Mutations in a nanobody designed against a helix-turn-helix protein

The target was a helix-turn-helix protein from Mycolicibacterium.

Target sequence: MVRVPLSPEQIRAGQRLGALIRTARAGRAPDEIARAAGISPETLRKIEVGRMPSPSFGTVVGLCEALGLPLQQAVEVWRGDGDEQIAI

Starting nanobody, numbered sequentially: QVQLQESGGGLVQAGGSLRLSCAASEHTFTILVTGWFRQAPGKEREFVAAINWIFDRTYYADSVKGRFTISRDNAKRTQYLQMSSLKPEDTAVYYCAARRSALRRVTEETVDYWGQGTQVTVSS

Predicted complex (target, then binder):
Amino acid sequence: MVRVPLSPEQIRAGQRLGALIRTARAGRAPDEIARAAGISPETLRKIEVGRMPSPSFGTVVGLCEALGLPLQQAVEVWRGDGDEQIAI
Amino acid sequence: QVQLQESGGGLVQAGGSLRLSCAASEHTFTILVTGWFRQAPGKEREFVAAINWIFDRTYYADSVKGRFTISRDNAKRTQYLQMSSLKPEDTAVYYCAARRSALRRVTEETVDYWGQGTQVTVSS
């Protein structure tokens, strides 16, 4: 069975999610956050830079818990609420 | 409850430069947009600059474009406003602003958290 490729919008949503995770981690050690989330540091790095734009739901929940990041904020960022091309 | 602390304001001669800083504490969520507003005496508070922390996208009011630069340091949870070629018209109280939402227009009404303000005075 051939997997359906991610749409451009799904890829962009995953990149926004990765940027959120990177921002929430701030200066904390990637190894510690990855361990708490049950993933490798390399997997965390790929997620943060957008090279893994469709992580499993369990991975997203684990990262949110490890980071103290409300899951609803991840949902908002992933869905892209509001205009991306913001004018003043 | 997020607290915003501005620093770097002061008195400077026209043509001079100042760098404002604003550090944020985090309690229950991640701040995704930060920026600056300013208010001169007897005037409405106006937008100056903002930065989207998701992709480092920056926004400036027309009156400051080319003179002000906004930036951030994620590890320190701090944003900066580098002000150059300052004019007497830039005299105002400058307020740090922060938002939880990353993807909406930055207006006074969409700001979630405000700092207490720092005075910038530009003498001729």

All structures and outcomes were predicted by computation, and none was measured.

1. Phe29Arg, Thr30Ser, Leu32Tyr and Arg57Trp gave a design far inferior by the score to the starting template. No reliable binding mode emerged. In CDR1, Phe29 had rested on target Pro70 and Thr30 on target Thr23 and Ala24, so more polar replacements may have cost nonpolar contact.

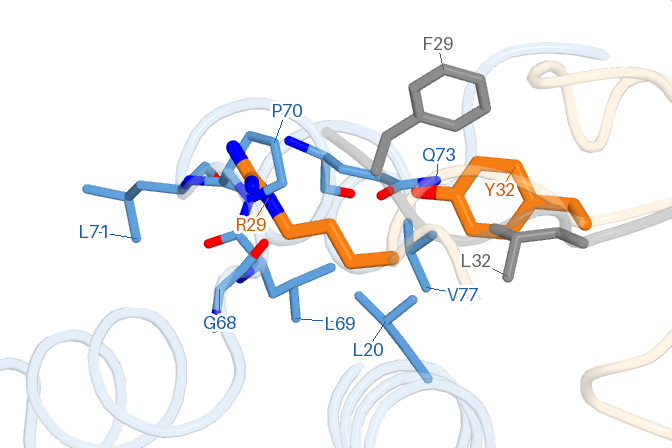
Phe29Arg and Leu32Tyr overlaid on the template's pose near target Leu20, Pro70 and Gln73, with old side chains gray, new ones orange and target residues blue. Dashes in these pictures mark polar contacts in a single prediction; the discussion ignores those that don't recur across predictions.

2. With Thr28Asn, Arg100Gln, Ser101Glu and Leu103Trp, the score was essentially unchanged, and the template was kept. In CDR3, Trp103 gained packing against target Glu76, Val77, Gly80 and Gly82, but positions 100 and 101 lost their hydrogen bonds to target Gln73 and Glu76. These changes may have cancelled.

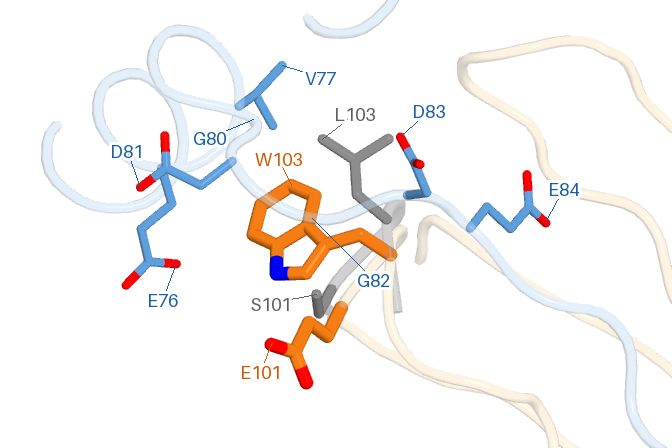
Leu103Trp and Ser101Glu near target Glu76, Val77 and Gly80.

3. Val33Ile, Trp53Phe, Leu103Lys and Arg104Lys proved far inferior and were discarded. The complex could not be modelled reliably. Only Trp53, lying against target Thr23 from CDR2, had made substantial contact, but the cause remained unresolved.

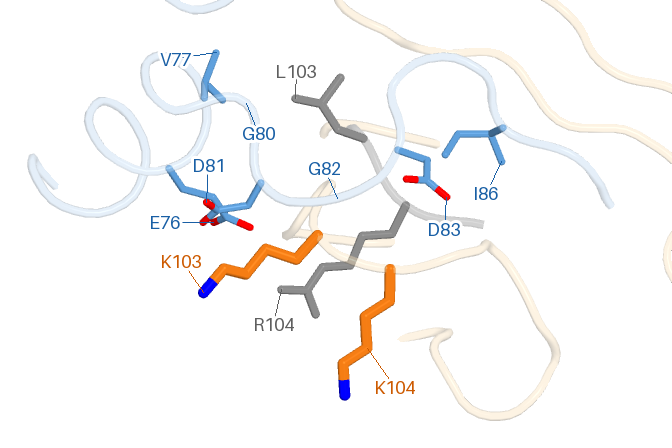
Leu103Lys and Arg104Lys overlaid on the template's pose near target Glu76, Asp81 and Asp83.

4. Thr28Gly, Arg57Lys, Leu103Lys and Val106Phe yielded a superior design, which became the template. Leu103 had only grazed the target, whereas Lys103 lay against target Glu76 and Asp81, an acidic setting that plausibly suited its positive charge. The other three positions made little or no contact, and no mutation could be credited alone.

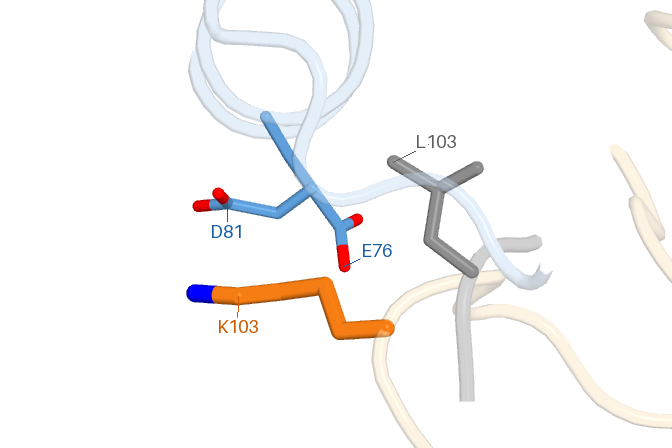
Leu103Lys beside target Glu76 and Asp81, with the earlier binder overlaid on the new pose.

5. The combination of Ile31Lys, Phe55His, Arg100Gly and Arg105His was far inferior by the score, and the template stood. Phe55 had lain against target Arg16, and the Arg100 backbone had bonded to target Gln73. Flexible glycine might have loosened CDR3, but there was no dependable structure to support this.

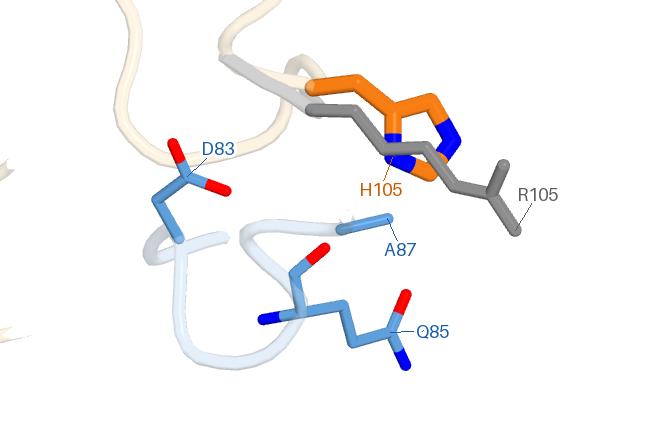
Arg105His overlaid on the template's pose near target Asp83, Gln85 and Ala87.

6. Gly28Leu, Phe29Val, Tyr59Trp and Ser101Ala produced a far inferior design of uncertain binding mode, which was dropped. The mutations removed the ring on target Pro70 and two hydroxyls, from residues that had hydrogen-bonded to the target's Asp83 backbone (Tyr59) and Glu76 (Ser101). Any of these losses could have contributed.

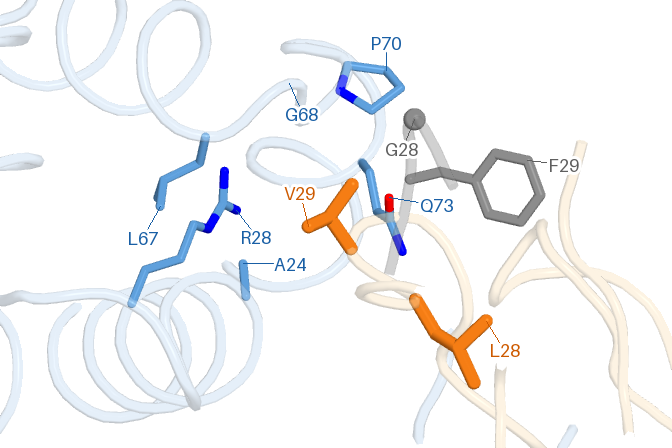
Phe29Val and Gly28Leu near target Ala24, Gly68 and Pro70.

7. Trp53Tyr with Ala102Ile was superior by the score, and both entered the template. Tyr53 preserved the contact with target Thr23. Ala102 had lain against target Gly82, while the larger Ile102 reached target Val77 and made a backbone hydrogen bond to target Glu76, probably seating CDR3 better. CDR1 contacts also shifted, with Thr30 losing its packing on target Leu20 and Thr23.

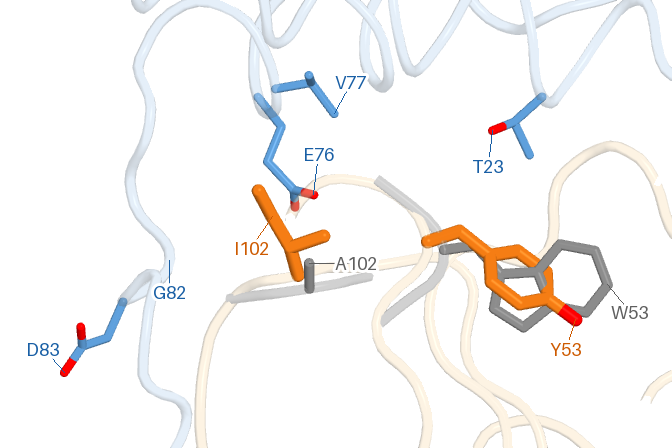
Ala102Ile and Trp53Tyr near target Thr23, Glu76 and Val77.

8. Thr30Val alone gave a superior score and was adopted. Valine kept the backbone hydrogen bond to target Gln73 and added packing against target Leu20, Thr23 and Ala24. A methyl in place of the hydroxyl apparently suited this largely nonpolar helical surface. Binder Phe29 also returned to target Pro70, and binder Asp56 formed a salt bridge with target Arg22.

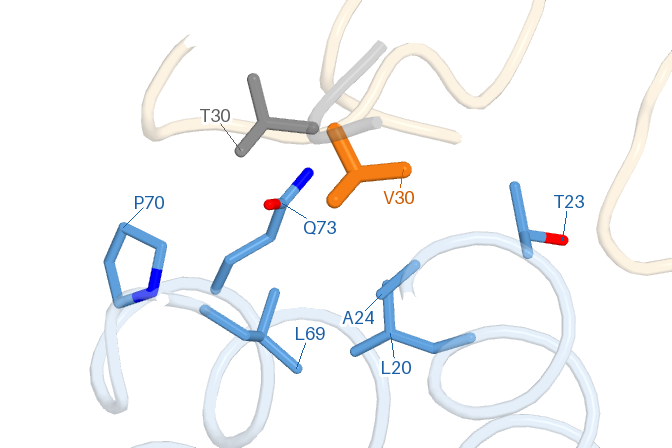
Thr30Val near target Leu20, Thr23, Ala24 and Gln73.

9. Gly28Thr, Val30Thr, Ile31Thr and Phe55Tyr were together inferior and were not retained. Thr30 made the same contacts as valine, although its hydroxyl was presumably less suited to them. Tyr55 stayed on target Arg16 and exchanged target Asp83 for Glu84, while the bridge to target Arg22 disappeared.

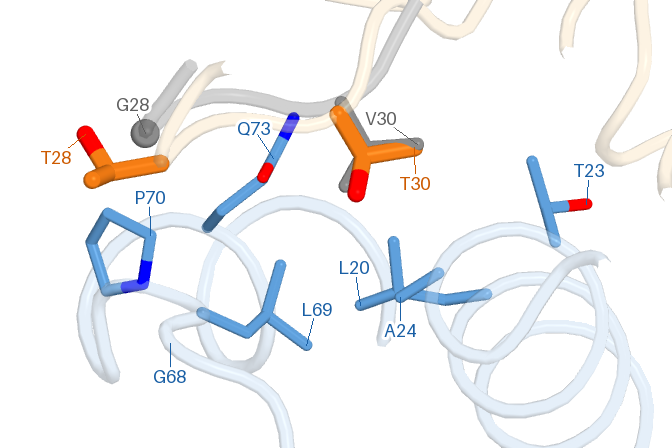
Val30Thr and Gly28Thr near target Leu20, Ala24 and Pro70.

10. The single mutation Phe106Trp was inferior by the score, so phenylalanine stayed. Phe106 had only brushed the target's C-terminal tail, whereas tryptophan pressed against target Ile86 and Ile88 and formed a backbone hydrogen bond with target Ala87. Binder Tyr59 lost its contact with target Ile88, but the contacts did not clearly explain the decline.

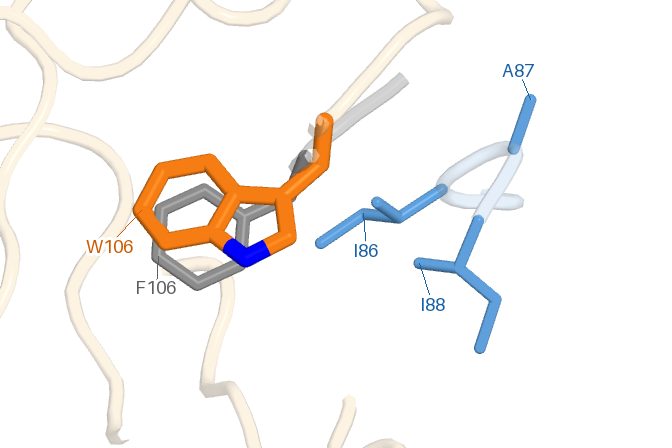
Phe106Trp beside target Ile86, Ala87 and Ile88.

11. Phe29Tyr, Val30Ser, Ile102Trp and Phe106Ile made a far inferior design, which was set aside. Tyr29 left target Pro70 and Gln73 for Arg28, and Ser30 retained only its backbone hydrogen bond. Trp102 gained packing on target Arg16, Val77, Gly80 and Gly82, which seemingly could not offset the losses in CDR1.

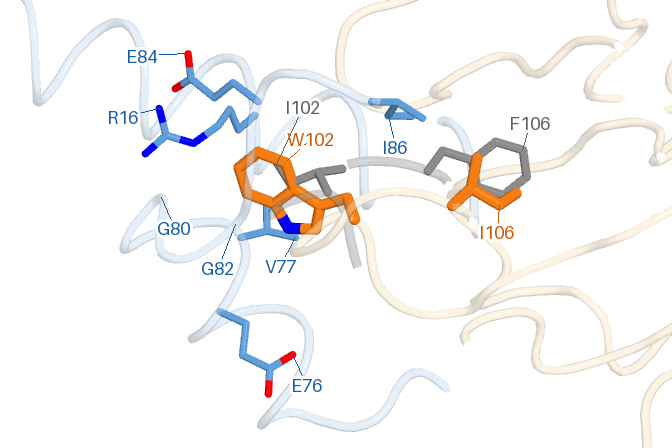
Ile102Trp and Phe106Ile near target Arg16, Val77 and Ile86.

12. With Val30Asn, Tyr59Phe, Arg100Ser and Ile102Ala, the result was far inferior, leaving the template in place. Asn30 added a hydrogen bond to target Gln73 but gave up target Leu20, Thr23 and Ala24, again suggesting a preference for a nonpolar side chain. Phe59 lost target Ile88, Ala102 made only marginal contact, and Ser100 kept the backbone bond to target Gln73.

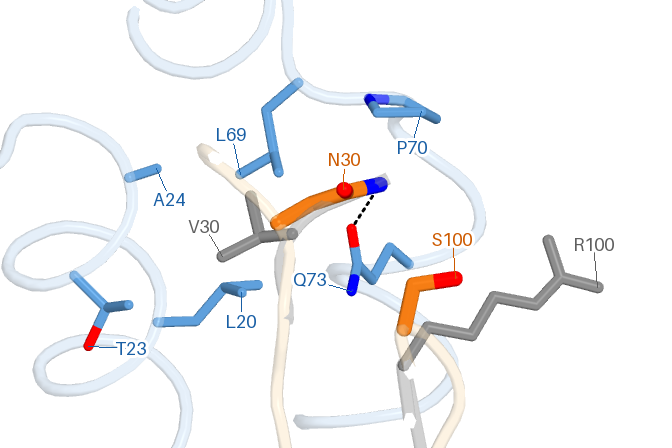
Val30Asn and Arg100Ser near target Leu20, Ala24 and Gln73.

13. Phe29Trp, Ile31Met, Asp56Tyr and Ser101Asn were far inferior by the score and were rejected. Trp29 extended its contact to target Gln72, but Tyr56 replaced the salt bridge to target Arg22 with a hydrogen bond. Binder framework residues Arg72 and Asn74 lost their hydrogen bonds to target Thr23 and the Arg22 backbone, perhaps because the nanobody had shifted.

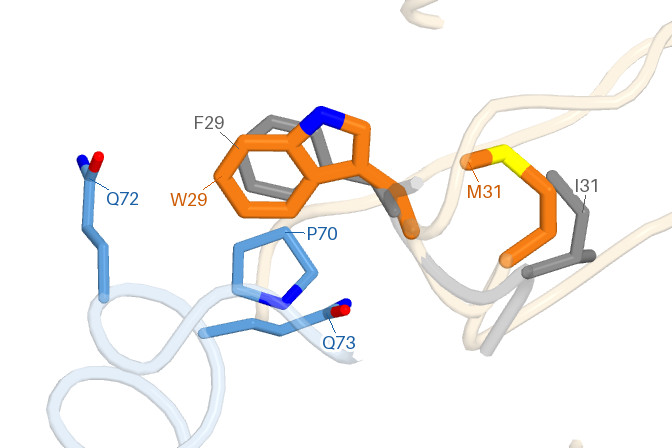
Phe29Trp and Ile31Met near target Pro70, Gln72 and Gln73.

14. Arg104Gly left the score about level and was not adopted. Arginine had made no persistent contact, and glycine only skimmed target Gln85, so this side chain appeared to contribute little.

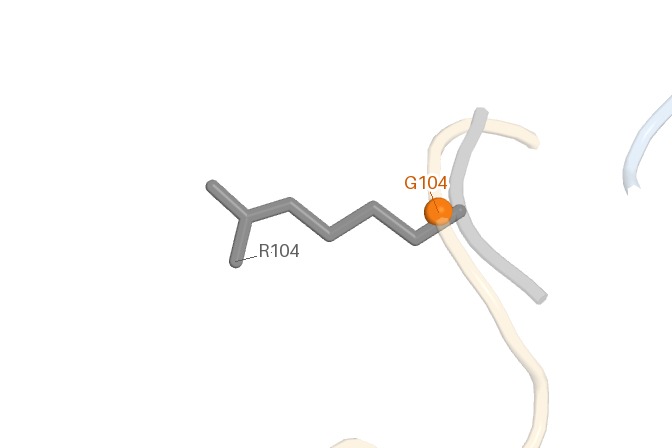
Arg104Gly, with no target residue near enough to be drawn.

15. Gly28Ile, Phe29Ser, Phe55Asp and Arg99Leu gave an inferior design that was not carried forward. Ser29 lost target Pro70 and Gln73. Asp55 gave up the packing on target Arg16 and Asp83 and placed a negative charge near the latter, probably causing repulsion. The bridge to target Arg22 was also lost.

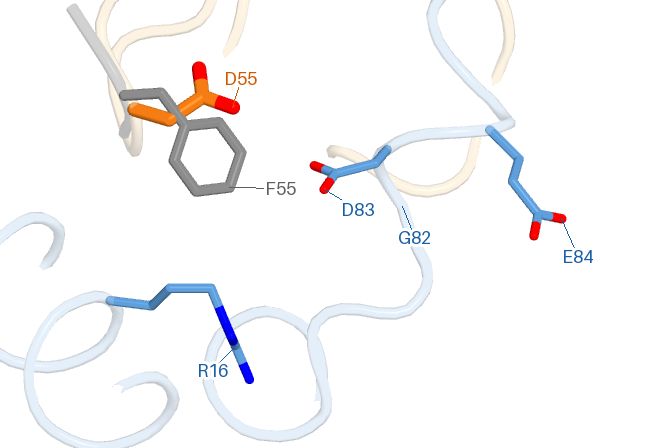
Phe55Asp near target Arg16, Asp83 and Glu84.

16. Phe29Leu, Val33Ile, Phe55Ser and Arg100Val were superior by the score and joined the template. Leu29 touched the target only lightly, Ile33 and Ser55 made no lasting contact, and Val100 preserved the backbone bond to target Gln73. Binder Val30 lost target Leu20 and Thr23, but binder Leu32 and Ile54 gained target Val77, and Ile102 regained its backbone bond to target Glu76. The smaller side chains may have let the loops settle differently.

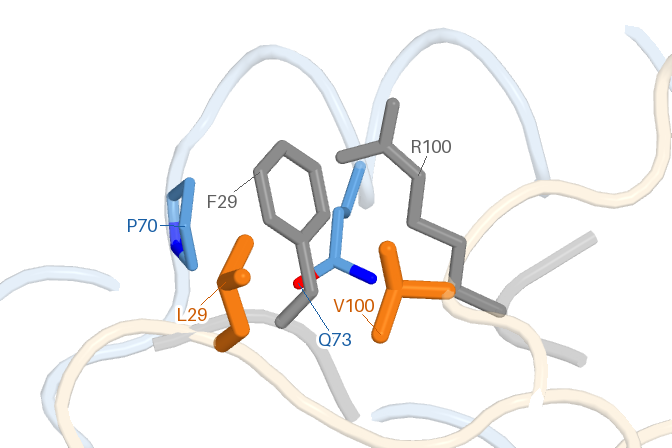
Phe29Leu and Arg100Val near target Pro70 and Gln73.

Design 16 was the best overall, far superior by the score to the starting nanobody, and its interface was predicted with confidence.

Final sequence: QVQLQESGGGLVQAGGSLRLSCAASEHGLVILITGWFRQAPGKEREFVAAINYISDKTYYADSVKGRFTISRDNAKRTQYLQMSSLKPEDTAVYYCAARVSIKRRFTEETVDYWGQGTQVTVSS

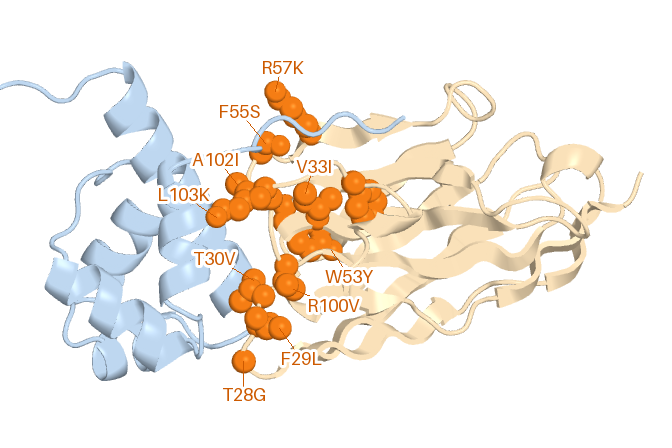
The final complex, with the target pale blue, the binder pale orange and side chains that differ from the start as orange spheres.

The predictions favored moderately sized aliphatic side chains against the target's helices: Val30 on target Ala24 and Leu69, Leu32 on target Val77, Ile54 on target Arg16, Ala19, Leu20 and Val77, and Ile102 by target Glu76. Only Thr30Val was shown to help in isolation. Aromatic Tyr53 covered target Thr23, and framework Phe47 met the target's tail.

Hydrogen bonds completed the modelled interface. The backbones of binder positions 30 and 100 engaged target Gln73, while Ser101 and the Ile102 backbone engaged target Glu76, with Lys103 alongside. Binder Asn52 bonded to the target's Asp83 backbone, and framework Arg72, Asn74 and Arg77 held target residues 22 to 24.

The predictions disfavored polar residues at binder position 30 and tryptophan at 106 and, less certainly, a negative charge at 55 and polar or larger residues at 29. Additional contacts from a bulkier side chain did not by themselves improve predicted binding.